The target is the plasmid maintenance system killer protein from Terriglobus roseus, possibly one domain of it.

Target sequence: MTWARLAINCAAAEQVNLSLTRVALHATVEGVIGSFRHAGLEKFFKSGSKAGIQPAHASRLELQLGVLNAAEGPEDMAVPGWKLHALQGKLRGHYAVSVNGNWRMVFAFDGTDAILVDYSDYH

Starting binder: MKEERRLKNISTKTILKLLKYLLEEYGDKPDIFFEEIKELRKMLEEGKNQSNRVIFRRLREIMKKIFEN

Modelled complex:
Amino acid sequence: MTWARLAINCAAAEQVNLSLTRVALHATVEGVIGSFRHAGLEKFFKSGSKAGIQPAHASRLELQLGVLNAAEGPEDMAVPGWKLHALQGKLRGHYAVSVNGNWRMVFAFDGTDAILVDYSDYH
Amino acid sequence: MKEERRLKNISTKTILKLLKYLLEEYGDKPDIFFEEIKELRKMLEEGKNQSNRVIFRRLREIMKKIFEN
């Protein structure tokens, strides 16, 4: 009952908020995530176009980008199940979270701003 | 531009998606989750102006408890 009502409210809120959030998302996106390495992910974040990402990842990427957009540091991406970890070697100073399977979102921070956001199949 | 930097906003849609994710993945632990969910829902229903930042902070507290257990 409470669970089903919450799920119904999320679906209805998603429908209405999609229209309002497109306007608000564009306004909040400017100047928050400072840069992307992945052009398809950047286009998805800024316009909603799935052309440059795997469409099956869209819901997960939207959530992770929404949290990253509000994050003030890598610890804000420490969501259970996302497997947040620091990268080593050539990507020292970067962090990753799991999207699905071997796909990961990679990012760094310049102060409180996420930068160099990438999305790749990691093997 | 430092003086005009405000704390970042998080959308209600993102909060609801995160809450749904946590309930789907960890809703089998009702003692840890139930009390915090009740508080979050009460805050959302009251609709206070500062609620999104406060709600996100509360979600981070829930996530910390999941990691501890």

The structures shown here are computed models, and every effect on binding is a model's in silico estimate rather than a laboratory measurement.

## K20T + E24R

K20T + E24R is worth a look, because it is not predicted to move binding to the target. The starting design serves as the parent here, and it remains the parent afterwards. Both positions lie on helix 2 of the binder. Neither Lys20 nor Glu24 has a lasting contact with the target, and neither Thr20 nor Arg24 acquires one, although the modelled pose shifts. The likely reason is simple: a change of charge matters little where the side chain has no steady partner.

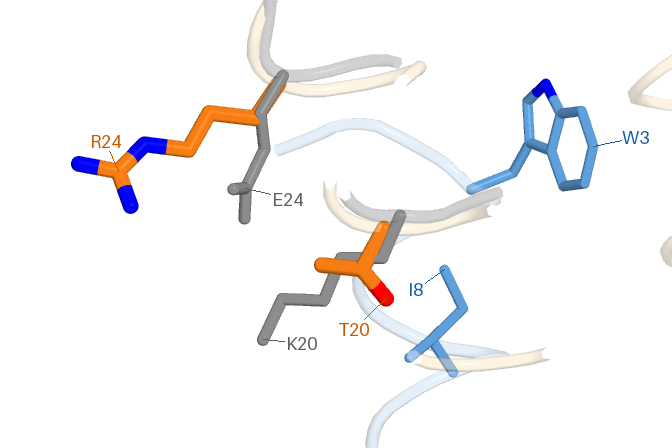
K20T + E24R in close-up near the target's Trp3 and Ile8, with the old side chains gray, the new ones orange and the target's residues blue. Here and below, any dashes link polar atoms that lie close in one sampled model; the discussion ignores those that don't recur across predictions.

## R5N

When you put R5N into the binder, predicted affinity for the target holds. Arg5, on helix 1, makes only a slight contact with the target's Asp113, and Asn5 makes none that lasts. The mutation removes a positive charge near an acidic residue, yet the cost is not visible in the prediction. Perhaps this is because the binder's Lys8 already forms a salt bridge with Asp113. The parent is unchanged.

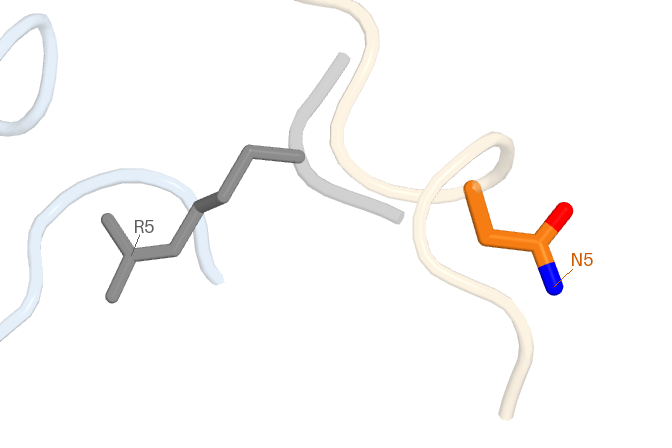
R5N in close-up, with the old binder laid onto the new pose and no target residue close enough to be drawn.

## L22Y

From what the model says, L22Y likely diminishes binding, and by a large margin. In the parent, Leu22 on helix 2 rests against the target's Pro80, a contact between two nonpolar side chains. For Tyr22 the model offers no placement that can be trusted, so its contacts cannot be compared with the old ones. A plausible reading is that the larger, more polar tyrosine does not suit the space leucine occupies. The mutation is dropped.

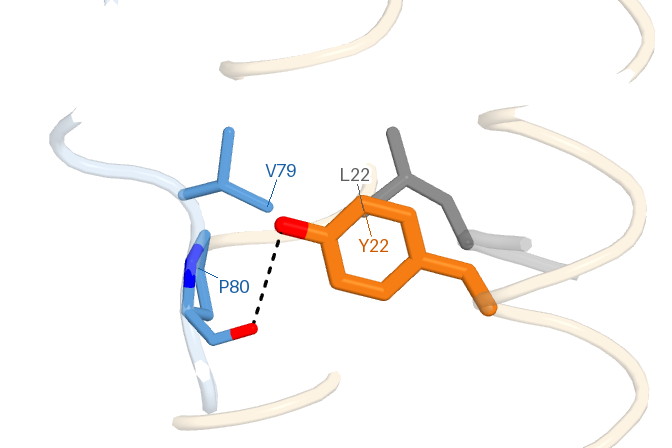
L22Y in close-up beside the target's Val79 and Pro80.

## L23I

With the parent as the baseline, L23I is predicted to keep affinity for the target where it was. Leu23, on helix 2, has no lasting contact with the target. Ile23 does gain some, against the target's Leu6 and Asn9, as the pose shifts. The new contacts bring no predicted benefit, and the structure does not show why. Leucine and isoleucine are similar in size and polarity, so a small effect is unsurprising. Leu23 stays in the parent.

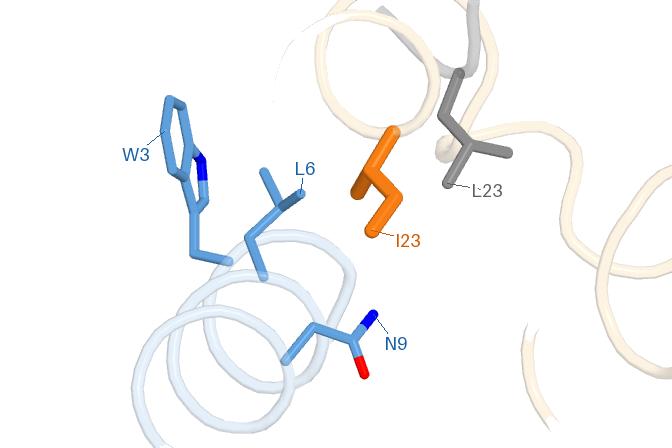
L23I in close-up near the target's Trp3, Leu6 and Asn9.

## L18W + L19I

L18W + L19I is worth a look, because it is predicted to impair binding to the target severely. Both residues belong to helix 2. Leu18 packs against the target's Leu63 and Val79, while Leu19 has no steady contact with the target. Neither replacement is placed reliably by the model. The bulk of Trp18 is a likely source of trouble where leucine fits, but the mutations arrive together and neither can be blamed alone. The parent keeps both leucines.

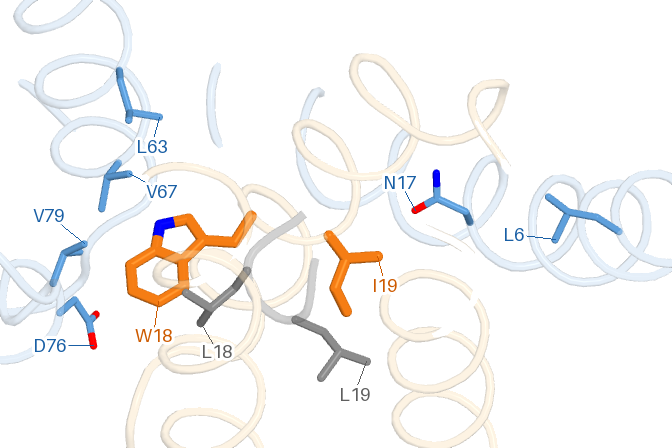
L18W + L19I in close-up, with the target's Leu6, Asn17, Leu63, Val67, Asp76 and Val79.

## K13E

When you put K13E into the binder, predicted affinity for the target holds. Lys13, on helix 2, forms a salt bridge with the target's Glu62. Glu13 reverses the charge and sits near Glu62, acid beside acid, in a shifted pose. That arrangement would ordinarily be expected to cost something, and the contacts do not explain why it appears not to. One possibility is that the binder's Lys17, which also pairs with Glu62 in the parent, makes Lys13 less important. The parent retains Lys13.

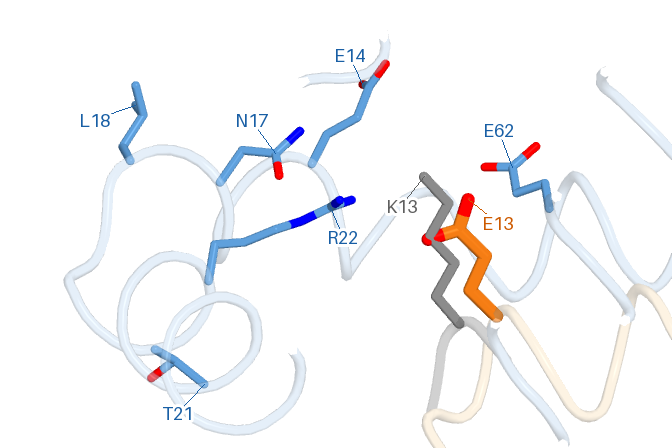
K13E in close-up, with the target's Glu62 and the nearby Glu14, Asn17, Leu18, Thr21 and Arg22 of the target.

## I10E

From what the model says, I10E likely diminishes binding, again by a large margin. Ile10 lies in a loop of the binder and packs against the target's Ala70. The model gives no dependable position for Glu10. The probable reason is polarity: a charged side chain is a poor substitute for a nonpolar one that rests on alanine. The parent keeps Ile10.

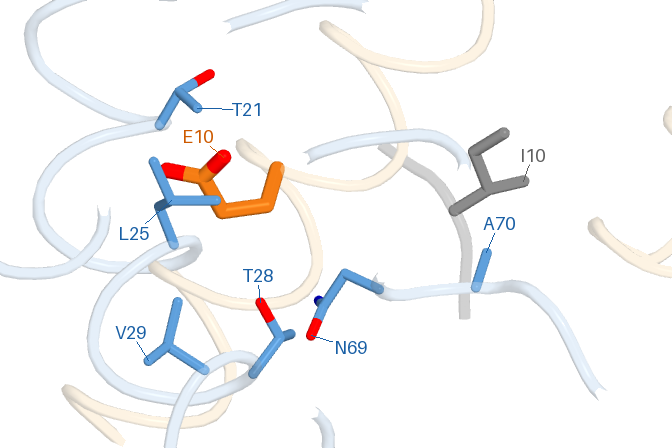
I10E in close-up, with the variant laid onto the earlier design's pose and the target's Thr21, Leu25, Thr28, Val29, Asn69 and Ala70 drawn.

## K17R + R41E

With the parent as the baseline, K17R + R41E is predicted to keep affinity for the target level. On helix 2, Lys17 packs against the target's Glu62 and forms a salt bridge with it. Arg17 keeps the salt bridge and adds hydrogen bonds to both the side chain and the backbone of the target's Ser59. On helix 3, Arg41 has no steady contact, whereas Glu41 lightly touches the target's Ala7 and Ile8. The binder's Arg53 also gains a hydrogen bond to the backbone of Ala70. None of this registers as a net gain, perhaps because the positive charge facing Glu62 is already present in the parent. Neither mutation is carried forward.

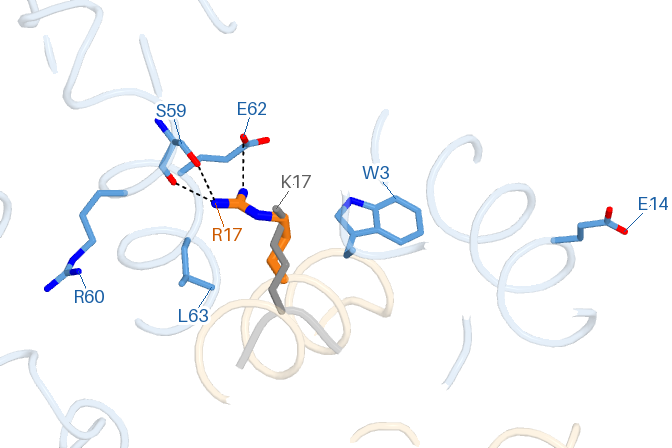
K17R in close-up, with the target's Trp3, Glu14, Ser59, Arg60, Glu62 and Leu63.

## K13Q + Y26F

K13Q + Y26F is worth a look, because it is not predicted to move binding to the target. Both positions are on helix 2. Gln13 loses the salt bridge and makes only a faint contact with the target's Glu62. Tyr26 packs on the target's Pro80 and hydrogen-bonds to the backbone of Gly81; Phe26, lacking the hydroxyl, has no steady contact in the shifted pose. Losses on paper therefore do not become a predicted loss of affinity, and the contacts do not say why. The parent stays as it is.

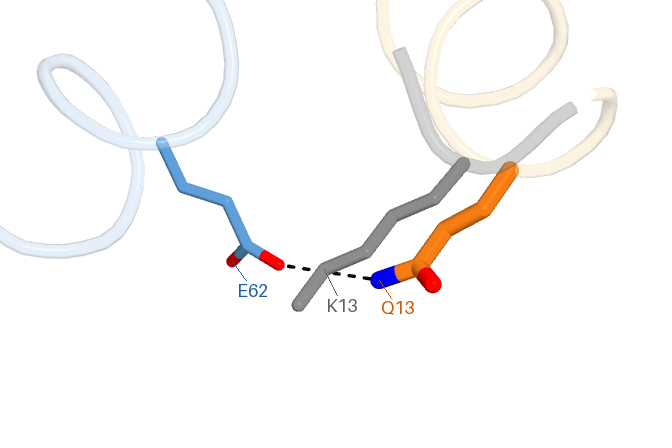
K13Q in close-up, with the old binder laid onto the new pose and the target's Glu62 drawn.

## K17P + E24D

When you put K17P + E24D into the binder, predicted affinity for the target falls sharply. Lys17 packs on and pairs with the target's Glu62, while Glu24 has no steady contact. The model places neither Pro17 nor Asp24 with confidence. Proline is a likely culprit, since it fits poorly within a helix and has no charge to offer Glu62, but the pair does not separate its effect from that of Asp24. Both mutations are set aside.

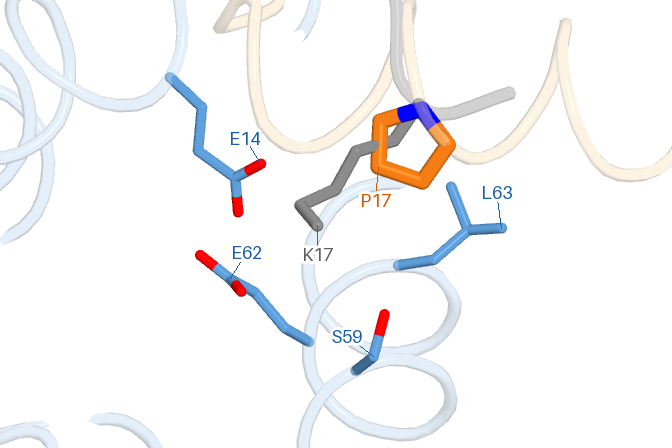
K17P in close-up, with the variant laid onto the earlier design's pose and the target's Glu14, Ser59, Glu62 and Leu63 drawn.

## L23V

From what the model says, L23V likely has no effect on binding. Leu23 on helix 2 has no lasting contact with the target, and Val23 merely grazes the target's Leu6 as the pose shifts. Valine is smaller but still nonpolar, a modest change at a position that contributes little in the parent. Leu23 remains.

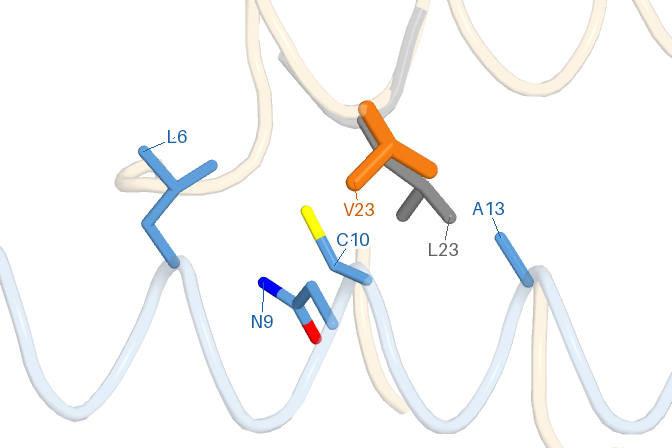
L23V in close-up, with the old binder laid onto the new pose and the target's Leu6, Asn9, Cys10 and Ala13 drawn.

## E24Y + M63F

With the parent as the baseline, E24Y + M63F is predicted to lower affinity for the target. Glu24 on helix 2 has no steady contact, and Tyr24 finds none. On helix 4, Met63 packs against the target's Val79 and Pro80, but Phe63 has no lasting contact once the pose shifts. The lost packing may account for the decline, with the rigid aromatic ring a poor stand-in for methionine. Because the mutations come as a pair, the share of each is unknown. The parent keeps Glu24 and Met63.

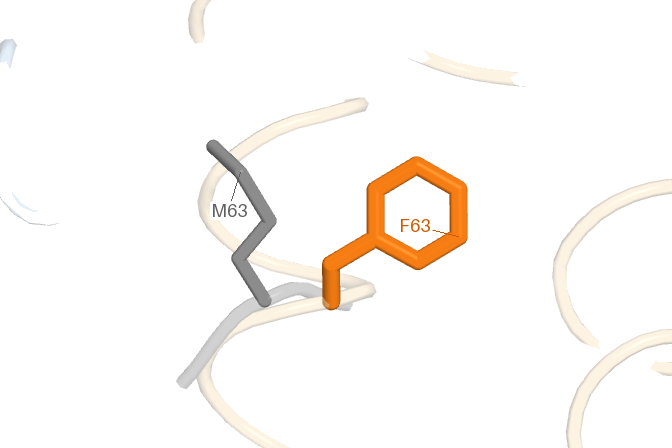
M63F in close-up, with the old binder laid onto the new pose and no target residue close enough to be drawn.

## K8E

K8E is worth a look, because it is predicted to impair binding to the target. Lys8, in a loop, packs on the target's Val32, Ala70 and Ala71, hydrogen-bonds to the backbone of Ala71 and Thr112, and forms a salt bridge with Asp113. Glu8 retains no steady contact, and the pose shifts. Charge offers the natural explanation: a glutamate would face the acidic Asp113 with the wrong sign. Lys8 stays in the parent.

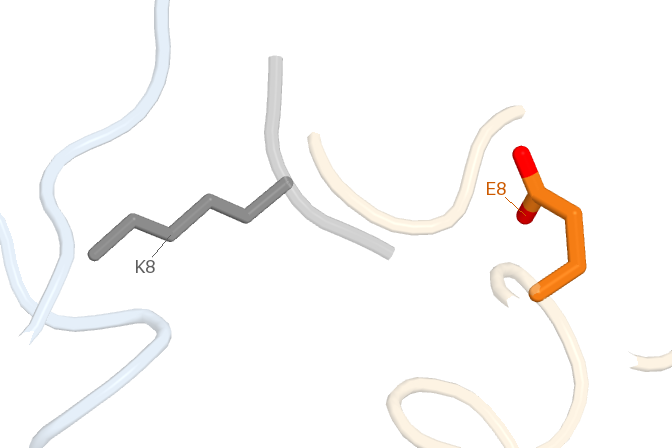
K8E in close-up, with the old binder laid onto the new pose and no target residue close enough to be drawn.

## F56Y

When you put F56Y into the binder, predicted affinity for the target rises. Phe56, on helix 4, packs on the target's Val67. Tyr56 touches Val67 and Asp76 only lightly. Elsewhere in the shifted pose, the binder's Arg60 gains a hydrogen bond to the backbone of Asp76, while Leu18 gives up its packing on Val79. The added polarity of tyrosine may suit a spot beside an acidic residue, though the contacts alone do not settle the matter. F56Y is carried forward, and the design containing it becomes the parent.

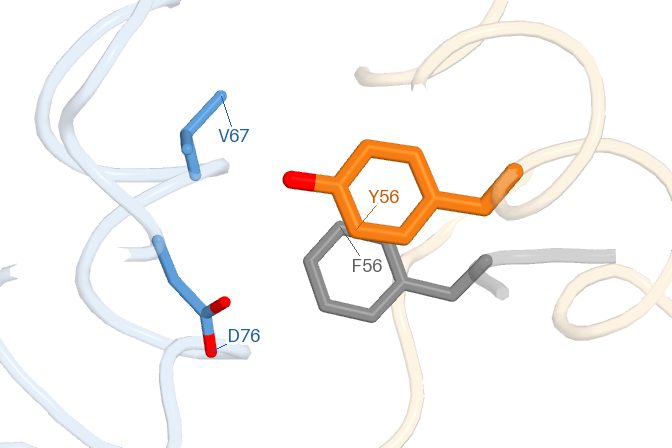
F56Y in close-up, with the target's Val67 and Asp76.

## R5Q + Y26F

From what the model says, R5Q + Y26F likely has no effect on binding. In the current parent, Arg5 on helix 1 has no steady contact, and neither does Gln5. Tyr26 on helix 2 packs on the target's Pro80, and Phe26 does the same. The aromatic ring is retained, which probably explains why losing the hydroxyl costs nothing visible. The parent, with Tyr56, is unchanged.

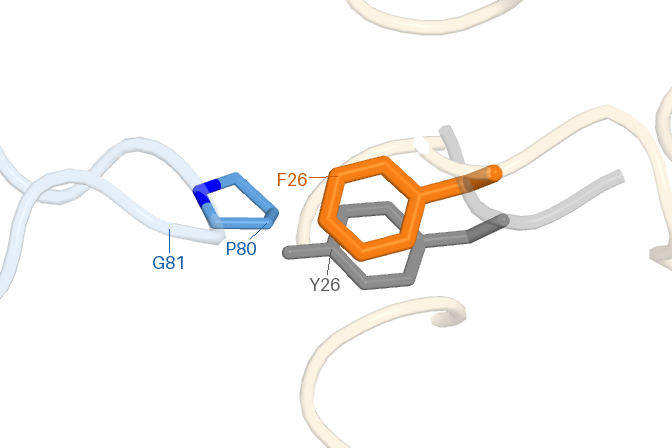
Y26F in close-up, with the target's Pro80 and Gly81.

## I37L + M63I

With the parent as the baseline, I37L + M63I is predicted to raise affinity for the target. Ile37 on helix 3 has no steady contact, and nor does Leu37. On helix 4, Met63 packs on the target's Val79 and Pro80; Ile63 touches these and Ala78 only lightly. As the pose shifts, the binder's Lys8 gains packing on Val32, Lys17 on Ser59 and Leu18 on Val79. These gains may contribute, but the pair does not show which mutation matters. Both are carried forward into a new parent, alongside F56Y.

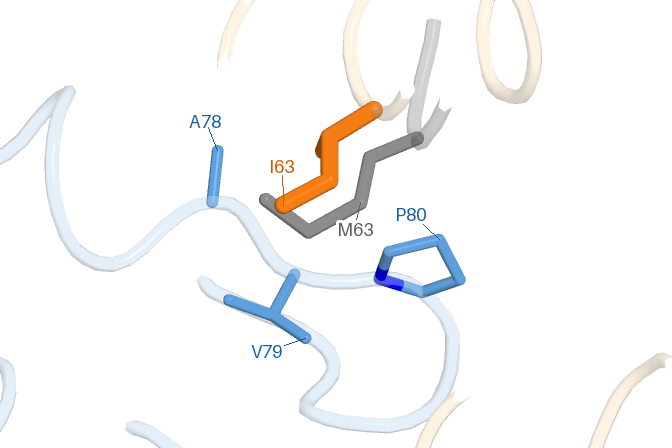
M63I in close-up, with the target's Ala78, Val79 and Pro80.

## K2S

K2S is worth a look, because it is not predicted to move binding to the target. Lys2, near the start of helix 1, has no steady contact, and Ser2 has none either, despite a shift in pose. Losing a charge probably matters little where it has no partner on the target. Lys2 stays.

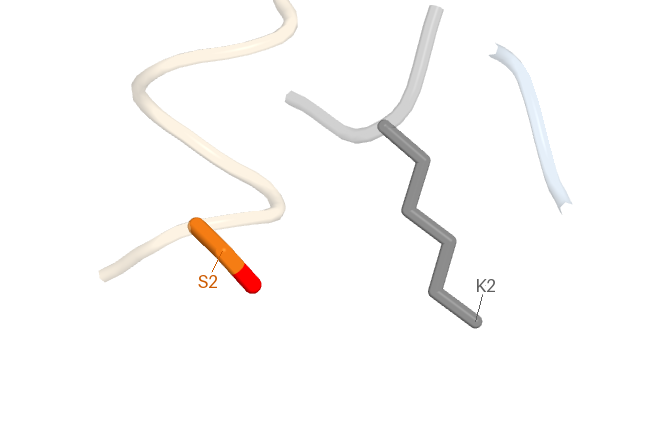
K2S in close-up, with the old binder laid onto the new pose and no target residue close enough to be drawn.

## The overall best design

The best design overall is the parent left standing after K2S: the starting binder with F56Y + I37L + M63I. Its predicted binding is far better than that of the starting design.

Final binder: MKEERRLKNISTKTILKLLKYLLEEYGDKPDIFFEELKELRKMLEEGKNQSNRVIYRRLREIIKKIFEN

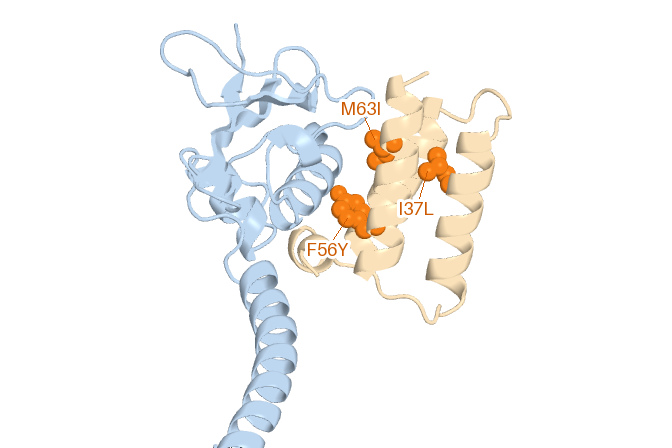
The whole final complex, with the target pale blue, the binder pale orange and the side chains that differ from the start as orange spheres.

## What this target wants from a binder

The predictions favor a positive charge at position 8, where Lys8 reaches the target's Asp113 and the backbone of Ala71 and Thr112; glutamate there is predicted to weaken binding. Position 17 also suits a positive side chain, facing Glu62 and Ser59. Lysine and arginine look equivalent, whereas proline appears only in a pair with a large predicted loss.

Nonpolar side chains suit the positions that meet the target's nonpolar surface. Ile10 lies on Ala70, and glutamate is strongly disfavored there. Leu22 lies on Pro80, and tyrosine is strongly disfavored. Leu18 packs on Leu63 and Val79; tryptophan looks risky, though it was tried only alongside L19I. Thr14, Tyr21, Ile66 and Phe67 also make contacts in the final model, but no replacement tests them.

On helix 4, tyrosine is favored over phenylalanine at position 56. At position 63, isoleucine belongs to a favorable pair and phenylalanine to an unfavorable one, so a preference for an aliphatic side chain is only tentative. Arg60, also untested, hydrogen-bonds to the backbone of Glu75, Asp76 and Ala78 in the final model and seems worth keeping.

Other positions look forgiving. Position 13 accepts glutamate, and also glutamine alongside Y26F, despite the lost salt bridge with Glu62. Position 26 accepts phenylalanine in both pairs tried. Positions 2, 5 and 23 tolerate the replacements tested. What the predictions advise against is placing an acid at position 8 or 10, or swapping Leu22 for a bulkier, more polar residue.